# Tuning a minibinder against a carboxymuconolactone decarboxylase family protein

The target is a carboxymuconolactone decarboxylase family protein from Chitiniphilus.

Target sequence: MRRTPTTSFHDAAHDTYQALLATSATLARGVLGPRLIELVNLRISQINGCAYCVDMHARDLLAQGCDWQWVNSVVTWHEVDFYTEAERAALGWAEAVTTLARHGRDDAYAALLPHFDERARAELTFVAAVMNTWNRMAITLESQVARAPELPRPAR

Starting binder: MKLSKEDKKLLLAAAKEKVRSGGKVKPTPPVRKVLAEVQAEFNPDDDSDMAVISLRDEETGRLYNIAVWLDDETGEQDFYARVYA

Modelled complex:
């Protein structure tokens, strides 16, 4: 049973919403780049089951020029060889941050070291933590997914 | 801050295109001018390099959220936009 939304959280807690948005914007202009950030965001949103966020991040990746199969395979990234070693390391770390499972966390972090310096590893961890926050807000406050069957085309 | 109707329409169109393009679109000169005015009004003492503003699309009710900064490499305003329902 769905609650009927009466007030959006971006209106009701405007200053806090803006601070979180500014945090996401800061990360977007950081050292990781938009493809890696959205790849990680998509995977985390799949784990948490955020329909709003899965739709948004998948569309973002398509708009960036990633092909359908590449985007569609993120949920099963272990089973394919479509992702670079850096991308695979980032995905593994994003999963570790999201689940907080003790097994494999040290290995997931160690996999970052050849590809990401101290700043990039910190930014990646923030990306993962912040995406989990957005997922929680969207899921628990029931952000609606509008029907939009047409897929985005890459900008020229 | 009070943006003119014209400036709101311009920013809203730019935000929509930014979201639709996955972040690849750069602001046009008219959009960049409005972004600079938003940034100056939001941070009059220039203590922050980022300003945030929200614009509601009256047709759909969707809220477009815009973060503005000055790009250190080009010296021009750039922006991040995200839709939230």
């Amino acid at each position: 049973m769905r609650r009927t939304p009466t007030t959006s959280f971006h209106d009701a807690a405007h200053d806090t919403y803006q601070a979180l948005l500014a945090t996401s914007a800061t990360l977007a202009r950081g050292v990781l780049g938009p493809r890696l950030i959205e790849l990680v965001n998509l995977r985390i949103s799949q784990i948490n089951g955020c329909a709003y966020c899965v739709d948004m991040h998948a569309r973002d990746l398509l708009a960036q020029g990633c092909d359908w199969q590449w985007v569609n395979s993120v949920v099963t990234w272990h089973e394919v060889d479509f992702y670079t070693e850096a991308e695979r390391a980032a995905l593994g770390w994003a999963e570790a941050v999201t689940t907080l499972a003790r097994h494999g966390r040290d290995d997931a972090y160690a996999a970052l070291l050849p590809h990401f310096d101290e700043r990039a590893r910190a930014e990646l961890t923030f990306v993962a933590a912040v995406m989990n926050t957005w997922n929680r807000m969207a899921i628990t406050l029931e952000s609606q997914v509008a029907r939009a069957p047409e897929l985005p085309r890459p900008a020229r | 801050m009070k943006l003119s109707k014209e400036d709101k329409k311009l920013l809203l169109a730019a935000a929509k295109e930014k979201v639709r393009s996955g972040g690849k679109v750069k602001p046009t000169p008219p959009v960049r001018k409005v972004l600079a005015e938003v940034q100056a009004e939001f941070n009059p003492d220039d203590d922050s390099d980022m300003a945030v503003i929200s614009l509601r699309d009256e047709e759909t009710g969707r809220l477009y959220n815009i973060a503005v900064w000055l790009d250190d490499e080009t010296g021009e305003q750039d922006f991040y936009a995200r839709v939230y329902a």

Every structure and binding outcome here is a computed prediction, not a laboratory measurement.

## The binder's third strand

Problem 1: The model cannot reliably place the starting binder, so its Arg82, on the third strand, has no known partners. Does Arg82→Lys leave predicted binding unchanged?

Solution: No, predicted binding goes up, and this becomes the running best. The binder now docks, with Lys82 forming salt bridges to the target's Glu38 and Asp60. Positive charge suits that acidic patch, but arginine is positive too, so charge alone cannot explain the gain.

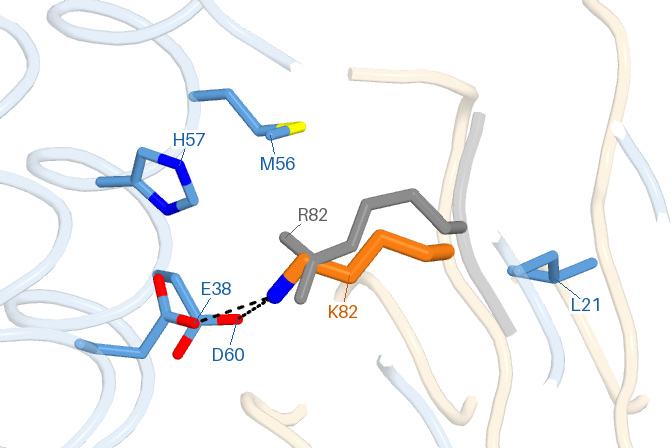
Arg82→Lys near target Glu38 and Asp60, with the old side chain in gray, the new one in orange and target residues in blue. These views use one predicted model apiece and draw its polar contacts as dashes; only those that persist from model to model count as bonds in the text.

Problem 2: Nearby, binder Tyr84 rests against the target's Phe9, Tyr17 and Tyr52, with a backbone hydrogen bond to Tyr52. Would Tyr84→Glu make a stronger or weaker binder?

Solution: Weaker, by prediction, so tyrosine stays. The variant has no dependable placement, perhaps because nothing in this design makes up for the lost ring among the target's aromatics.

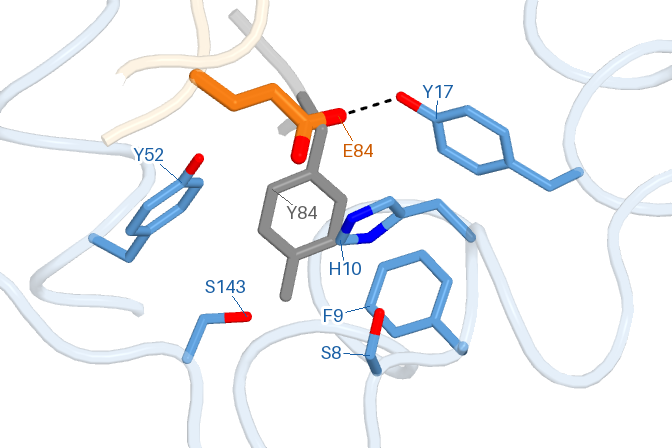
Tyr84→Glu beside target Phe9, Tyr17 and Tyr52.

## The first strand and the loop after the first helix

Problem 3: On the binder's first strand, Val52 lies against the target's helical residues Gln18, Leu21 and Ala22. What would you expect Val52→Ile to do to binding, if anything?

Solution: Probably nothing, the model says, and valine stays. Isoleucine meets the same three residues with much the same branched, nonpolar chemistry.

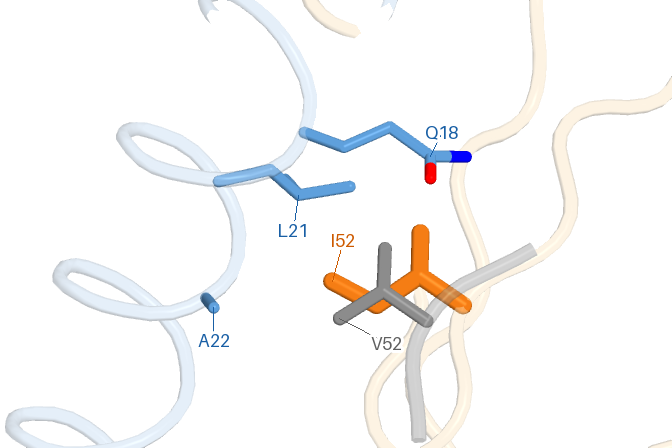
Val52→Ile against target Gln18, Leu21 and Ala22.

Problem 4: Lys24, in a binder loop, leans on target Gln64 and hydrogen bonds to its backbone. Would Lys24→Leu be an upgrade?

Solution: Yes, a predicted upgrade, and it is kept. Leu24 contacts the target's Pro34 as well as Gln64, and binder Gly22 gains a backbone hydrogen bond to Gln64. Elsewhere, binder Val52 loses its packing with target Leu21, as does binder Ser54 with target His10. Leucine's nonpolar fit against the proline ring plausibly helps outweigh those losses.

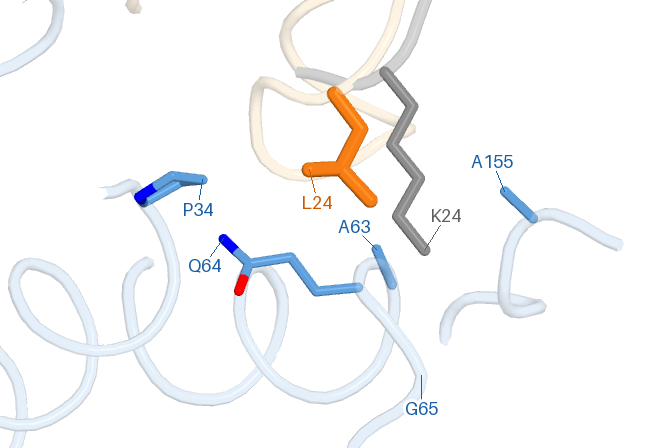
Lys24→Leu near target Pro34, Ala63 and Gln64.

Problem 5: Binder Val52 now rests only on target Gln18. In what direction, if any, would Val52→Ile move binding this time?

Solution: No direction; the prediction stays put, as does the running best. Isoleucine reaches the target's Ala22 in addition to Gln18, apparently too small an addition to matter here.

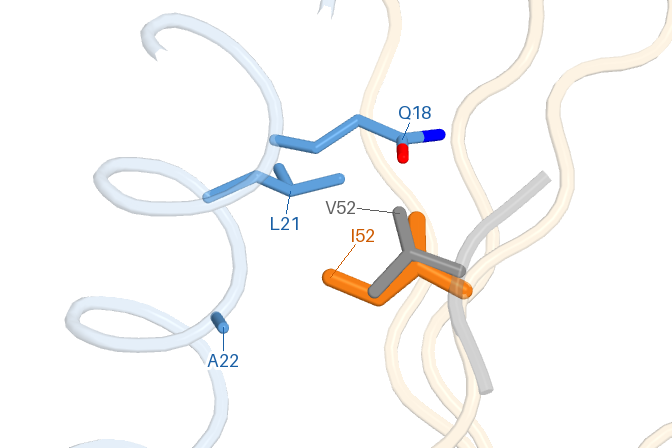
Val52→Ile alongside target Gln18, Leu21 and Ala22.

Problem 6: On the same binder strand, Ser54 only grazes the target's His14 and Gln18. Does Ser54→Ala leave binding unchanged?

Solution: No, predicted binding drops sharply, and serine stays. Ala54 makes no lasting contact with the target. Such faint contacts hardly explain the loss, though the hydroxyl might support the binder's own structure.

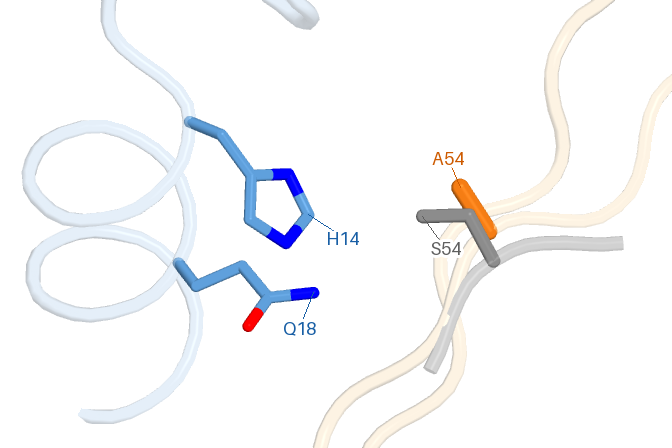
Ser54→Ala near target His14 and Gln18.

## Across the second and third strands

Problem 7: On the binder's second strand, Leu63 sits against target His10, while Ile66 brushes target Leu21. Would you call the result of Leu63→Pro/Ile66→Tyr a stronger or weaker binder?

Solution: Much weaker in the model, which can no longer settle on a complex, and both swaps are dropped. Proline may disrupt the strand's backbone hydrogen bonding, or tyrosine may crowd its neighbors. This round cannot separate the two.

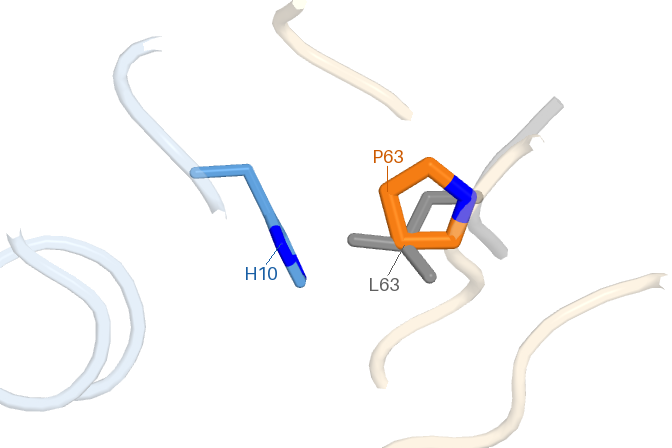
Leu63→Pro beside target His10.

Problem 8: Binder Lys82 pairs with the target's Glu38 and Asp60, and binder Tyr84 now touches the target's Tyr17, Met56 and Trp134. What would you expect from Lys82→Val/Tyr84→Glu?

Solution: Probably far weaker binding, according to the prediction, so neither swap is kept. No convincing docked arrangement remains. Removing a positive charge from an acidic patch while replacing a nearby ring with a negative charge could hurt on both counts.

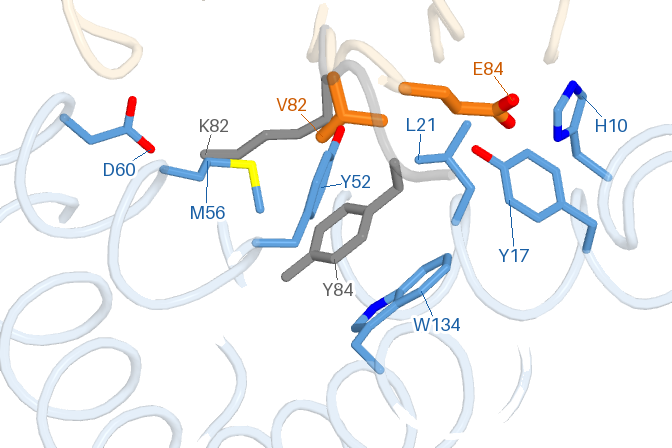
Lys82→Val/Tyr84→Glu laid onto the earlier design's pose, near target Tyr17, Met56, Asp60 and Trp134.

Problem 9: Tyr80, on the binder's third strand, lies across the target's Leu21, Ser24, Ala25 and Ala28. Suppose the swap is Tyr80→His. Is that an upgrade?

Solution: No, a steep predicted downgrade, and tyrosine stays. The binder's position becomes uncertain. Small side chains leave this stretch of helix open to a broad ring, and the smaller, more polar histidine probably covers it poorly.

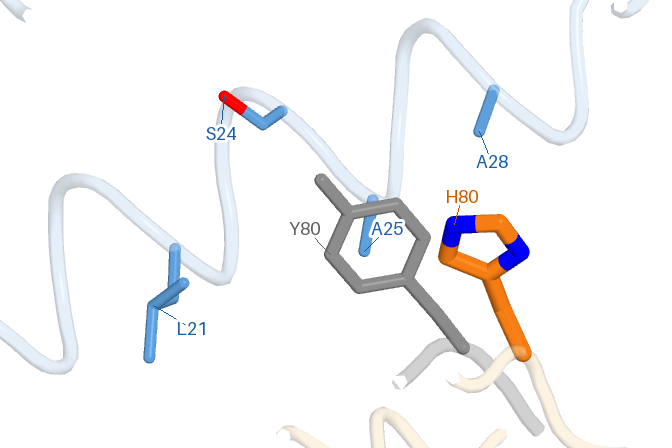
Tyr80→His over target Leu21, Ser24, Ala25 and Ala28.

Problem 10: Trp69, on the binder's second strand, presses against target Arg29. Which way, if any, would Trp69→Ile move binding?

Solution: Far downward in the prediction, so tryptophan is retained. The model finds no trustworthy fit for the variant. Tryptophan offers arginine a flat, electron-rich face, which isoleucine likely cannot replace.

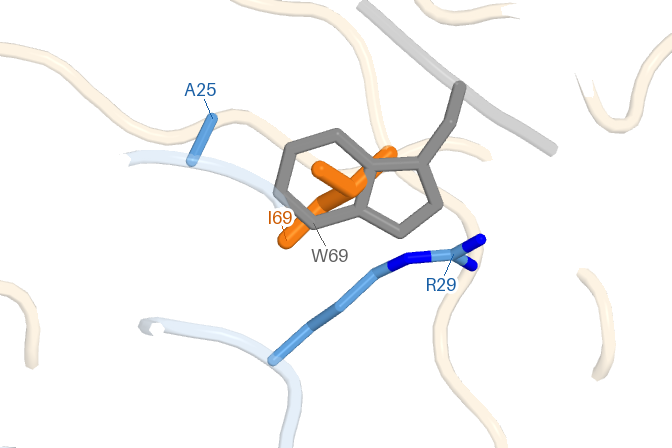
Trp69→Ile near target Ala25 and Arg29.

Problem 11: Binder Lys82 still bridges to the target's Glu38 and Asp60. Does the reversal Lys82→Arg leave binding unchanged?

Solution: Yes, predicted binding is essentially unchanged, and lysine stays. Arginine makes the same salt bridges and also touches target Met56. Either long, positive side chain seems to serve now, so lysine's edge in the first round apparently depended on the surrounding sequence.

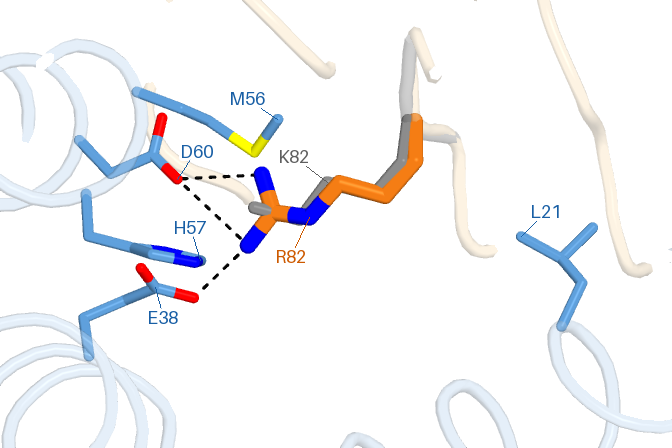
Lys82→Arg near target Glu38, Met56 and Asp60.

## The first helix together with the strands

Problem 12: Val19, on the binder's first helix, just reaches target Asp60. Asn65, on its second strand, touches the target's Tyr17 and Leu21 and hydrogen bonds to Tyr17. Binder Tyr84 meets the target's Tyr17, Met56 and Trp134. Would Val19→Arg/Asn65→Phe/Tyr84→Glu give a stronger or weaker binder?

Solution: Stronger, as computed, and all three swaps enter the running best. Arg19 forms a salt bridge with target Asp60, and Phe65 spreads over the target's His10, Tyr17, Gln18 and Leu21. Glu84 sits against the target's His10 and Tyr17, hydrogen bonding to the latter. Binder Val52 also regains target Leu21, and binder Lys82 picks up target Trp134.

Glu84 appeared in two losing designs, so its company seems to matter. Phe65 may supply the aromatic packing while Glu84 takes over the hydrogen bond, but no single swap can claim the gain.

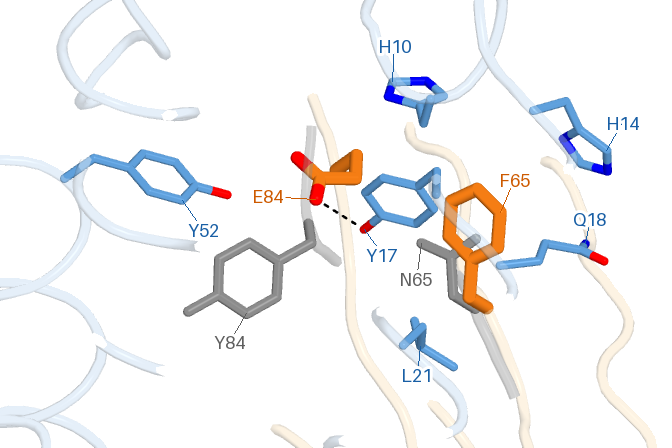
Asn65→Phe/Tyr84→Glu near target His10, Tyr17, Gln18 and Leu21, with the old binder laid onto the new pose.

Problem 13: Binder Arg19 now pairs with target Asp60, while binder Phe65 and Glu84 share the target's His10 and Tyr17. What would you expect Arg19→Phe/Phe65→Tyr/Glu84→Tyr to do to binding?

Solution: Probably weaken it greatly, says the model, and the trio is discarded. The complex is no longer well defined. Phenylalanine cannot keep the salt bridge, and two tyrosines might crowd one patch, though these effects cannot be told apart.

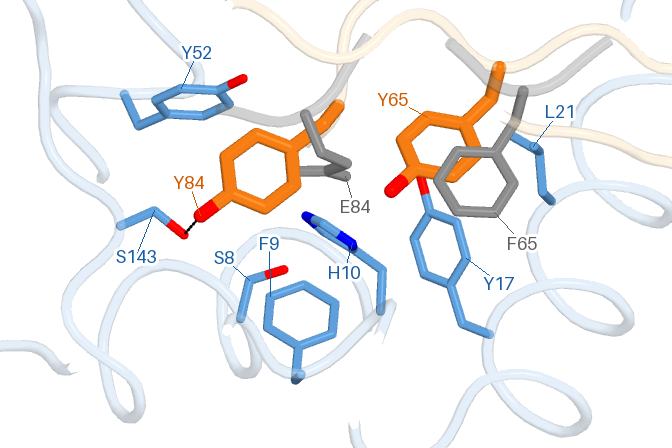
Phe65→Tyr/Glu84→Tyr near target His10, Tyr17, Leu21 and Tyr52.

Problem 14: Arg20, on the binder's first helix, skims target Ala63, and binder Val52 contacts the target's Gln18 and Leu21. Would Arg20→Ala/Val52→Ile be an upgrade?

Solution: Yes, a modelled upgrade, and both swaps carry forward. Ala20 still only skims Ala63, while Ile52 adds target Ala22. Isoleucine alone was neutral twice, which hints that removing arginine helps. The binder has changed since those rounds, however, so the credit remains open.

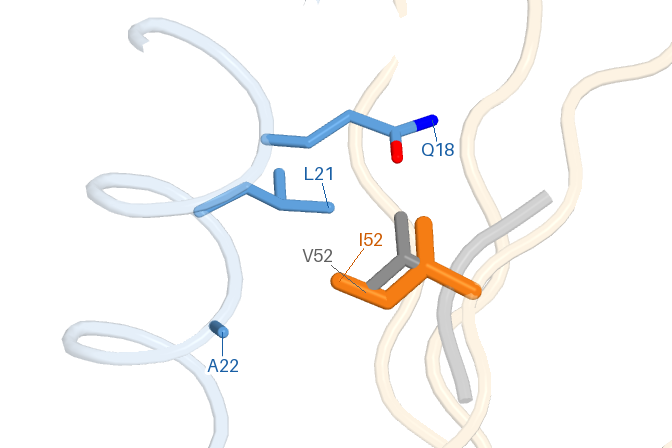
Val52→Ile facing target Gln18, Leu21 and Ala22.

## Beyond the contact surface

Problem 15: Neither Asp72, in a binder loop, nor Ala81, on its third strand, keeps steady contact with the target. In what direction, if any, would Asp72→Glu/Ala81→Val move binding?

Solution: Upward, in the prediction, and both are kept. Neither new residue engages the target, and binder Leu63 loses its contact with target His10, so the contacts do not explain the gain. Valine's preference for strands might steady the binder, but that is a guess.

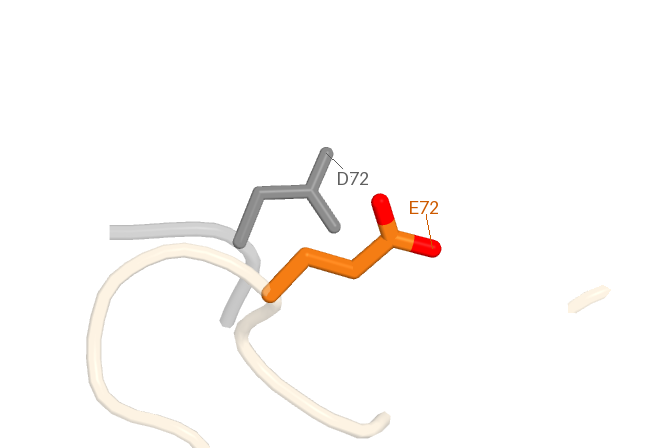
Asp72→Glu, with no target residue close enough to draw.

Problem 16: Val25, in a binder loop, has no consistent partner on the target. Does Val25→Ala leave binding unchanged?

Solution: Yes, computed binding is about the same, and valine stays. Alanine finds no partner either, so the trimmed atoms probably contributed little.

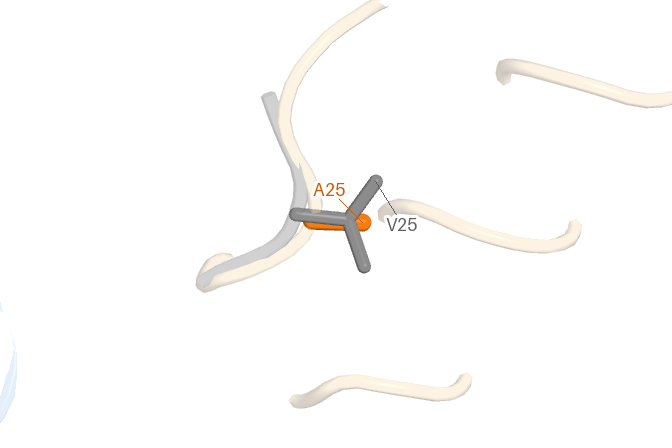
Val25→Ala, with no target residue within drawing range.

Problem 17: Leu12, on the binder's first helix, also lacks a lasting target contact. Would Leu12→Ile make a stronger or weaker binder?

Solution: Neither; predicted binding is comparable, and leucine stays. Isoleucine likewise stays off the target, and its similar size and hydrophobicity presumably disturb little.

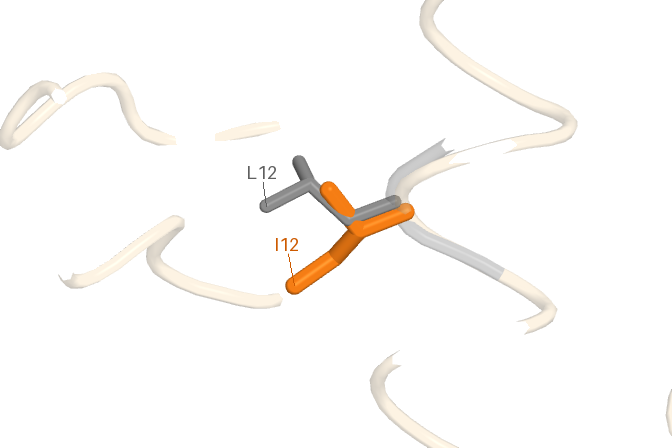
Leu12→Ile, with no target residue near enough to show.

## The whole interface

The best design overall comes from round 15. It carries Val19→Arg/Arg20→Ala/Lys24→Leu/Val52→Ile/Asn65→Phe/Asp72→Glu/Ala81→Val/Arg82→Lys/Tyr84→Glu and is predicted to bind far better than the start, with a confidently modelled interface.

Final binder: MKLSKEDKKLLLAAAKEKRASGGLVKPTPPVRKVLAEVQAEFNPDDDSDMAIISLRDEETGRLYFIAVWLDEETGEQDFYVKVEA

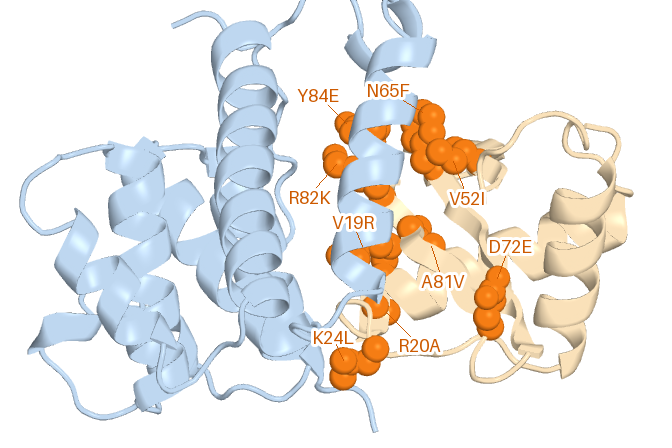
The final complex, with the target in pale blue, the binder in pale orange and side chains that differ from the start as orange spheres.

The predictions favor a binder whose strands cover the target helix from Tyr17 to Arg29 with aromatic and nonpolar side chains. The clearest cases are binder Tyr80, over the target's Leu21 to Ala28, and binder Trp69, against target Arg29. Binder Phe65 and a branched residue at position 52 extend that cover. The binder's Asp49 and Met50, never varied, add a salt bridge and packing at target Arg29.

Around the target's Asp60 and Gln64, the favored design has a positive residue at binder position 19 and a nonpolar one at 24, which also reaches target Pro34. Binder position 82 suits a long, positive side chain, although in the final model Lys82 lies against the target's Leu21 and Trp134 without its earlier salt bridges. Backbone hydrogen bonds join binder Gly22 to target Gln64 and binder Val83 to target Tyr52.

On the binder, the predictions argue against shrinking Trp69 or Tyr80, removing the Ser54 hydroxyl, or combining Pro63 with Tyr66. They also suggest choosing positions 19, 65 and 84 together: Glu84 comes out ahead only alongside Arg19 and Phe65, and the design with aromatic rings at all three fares far worse.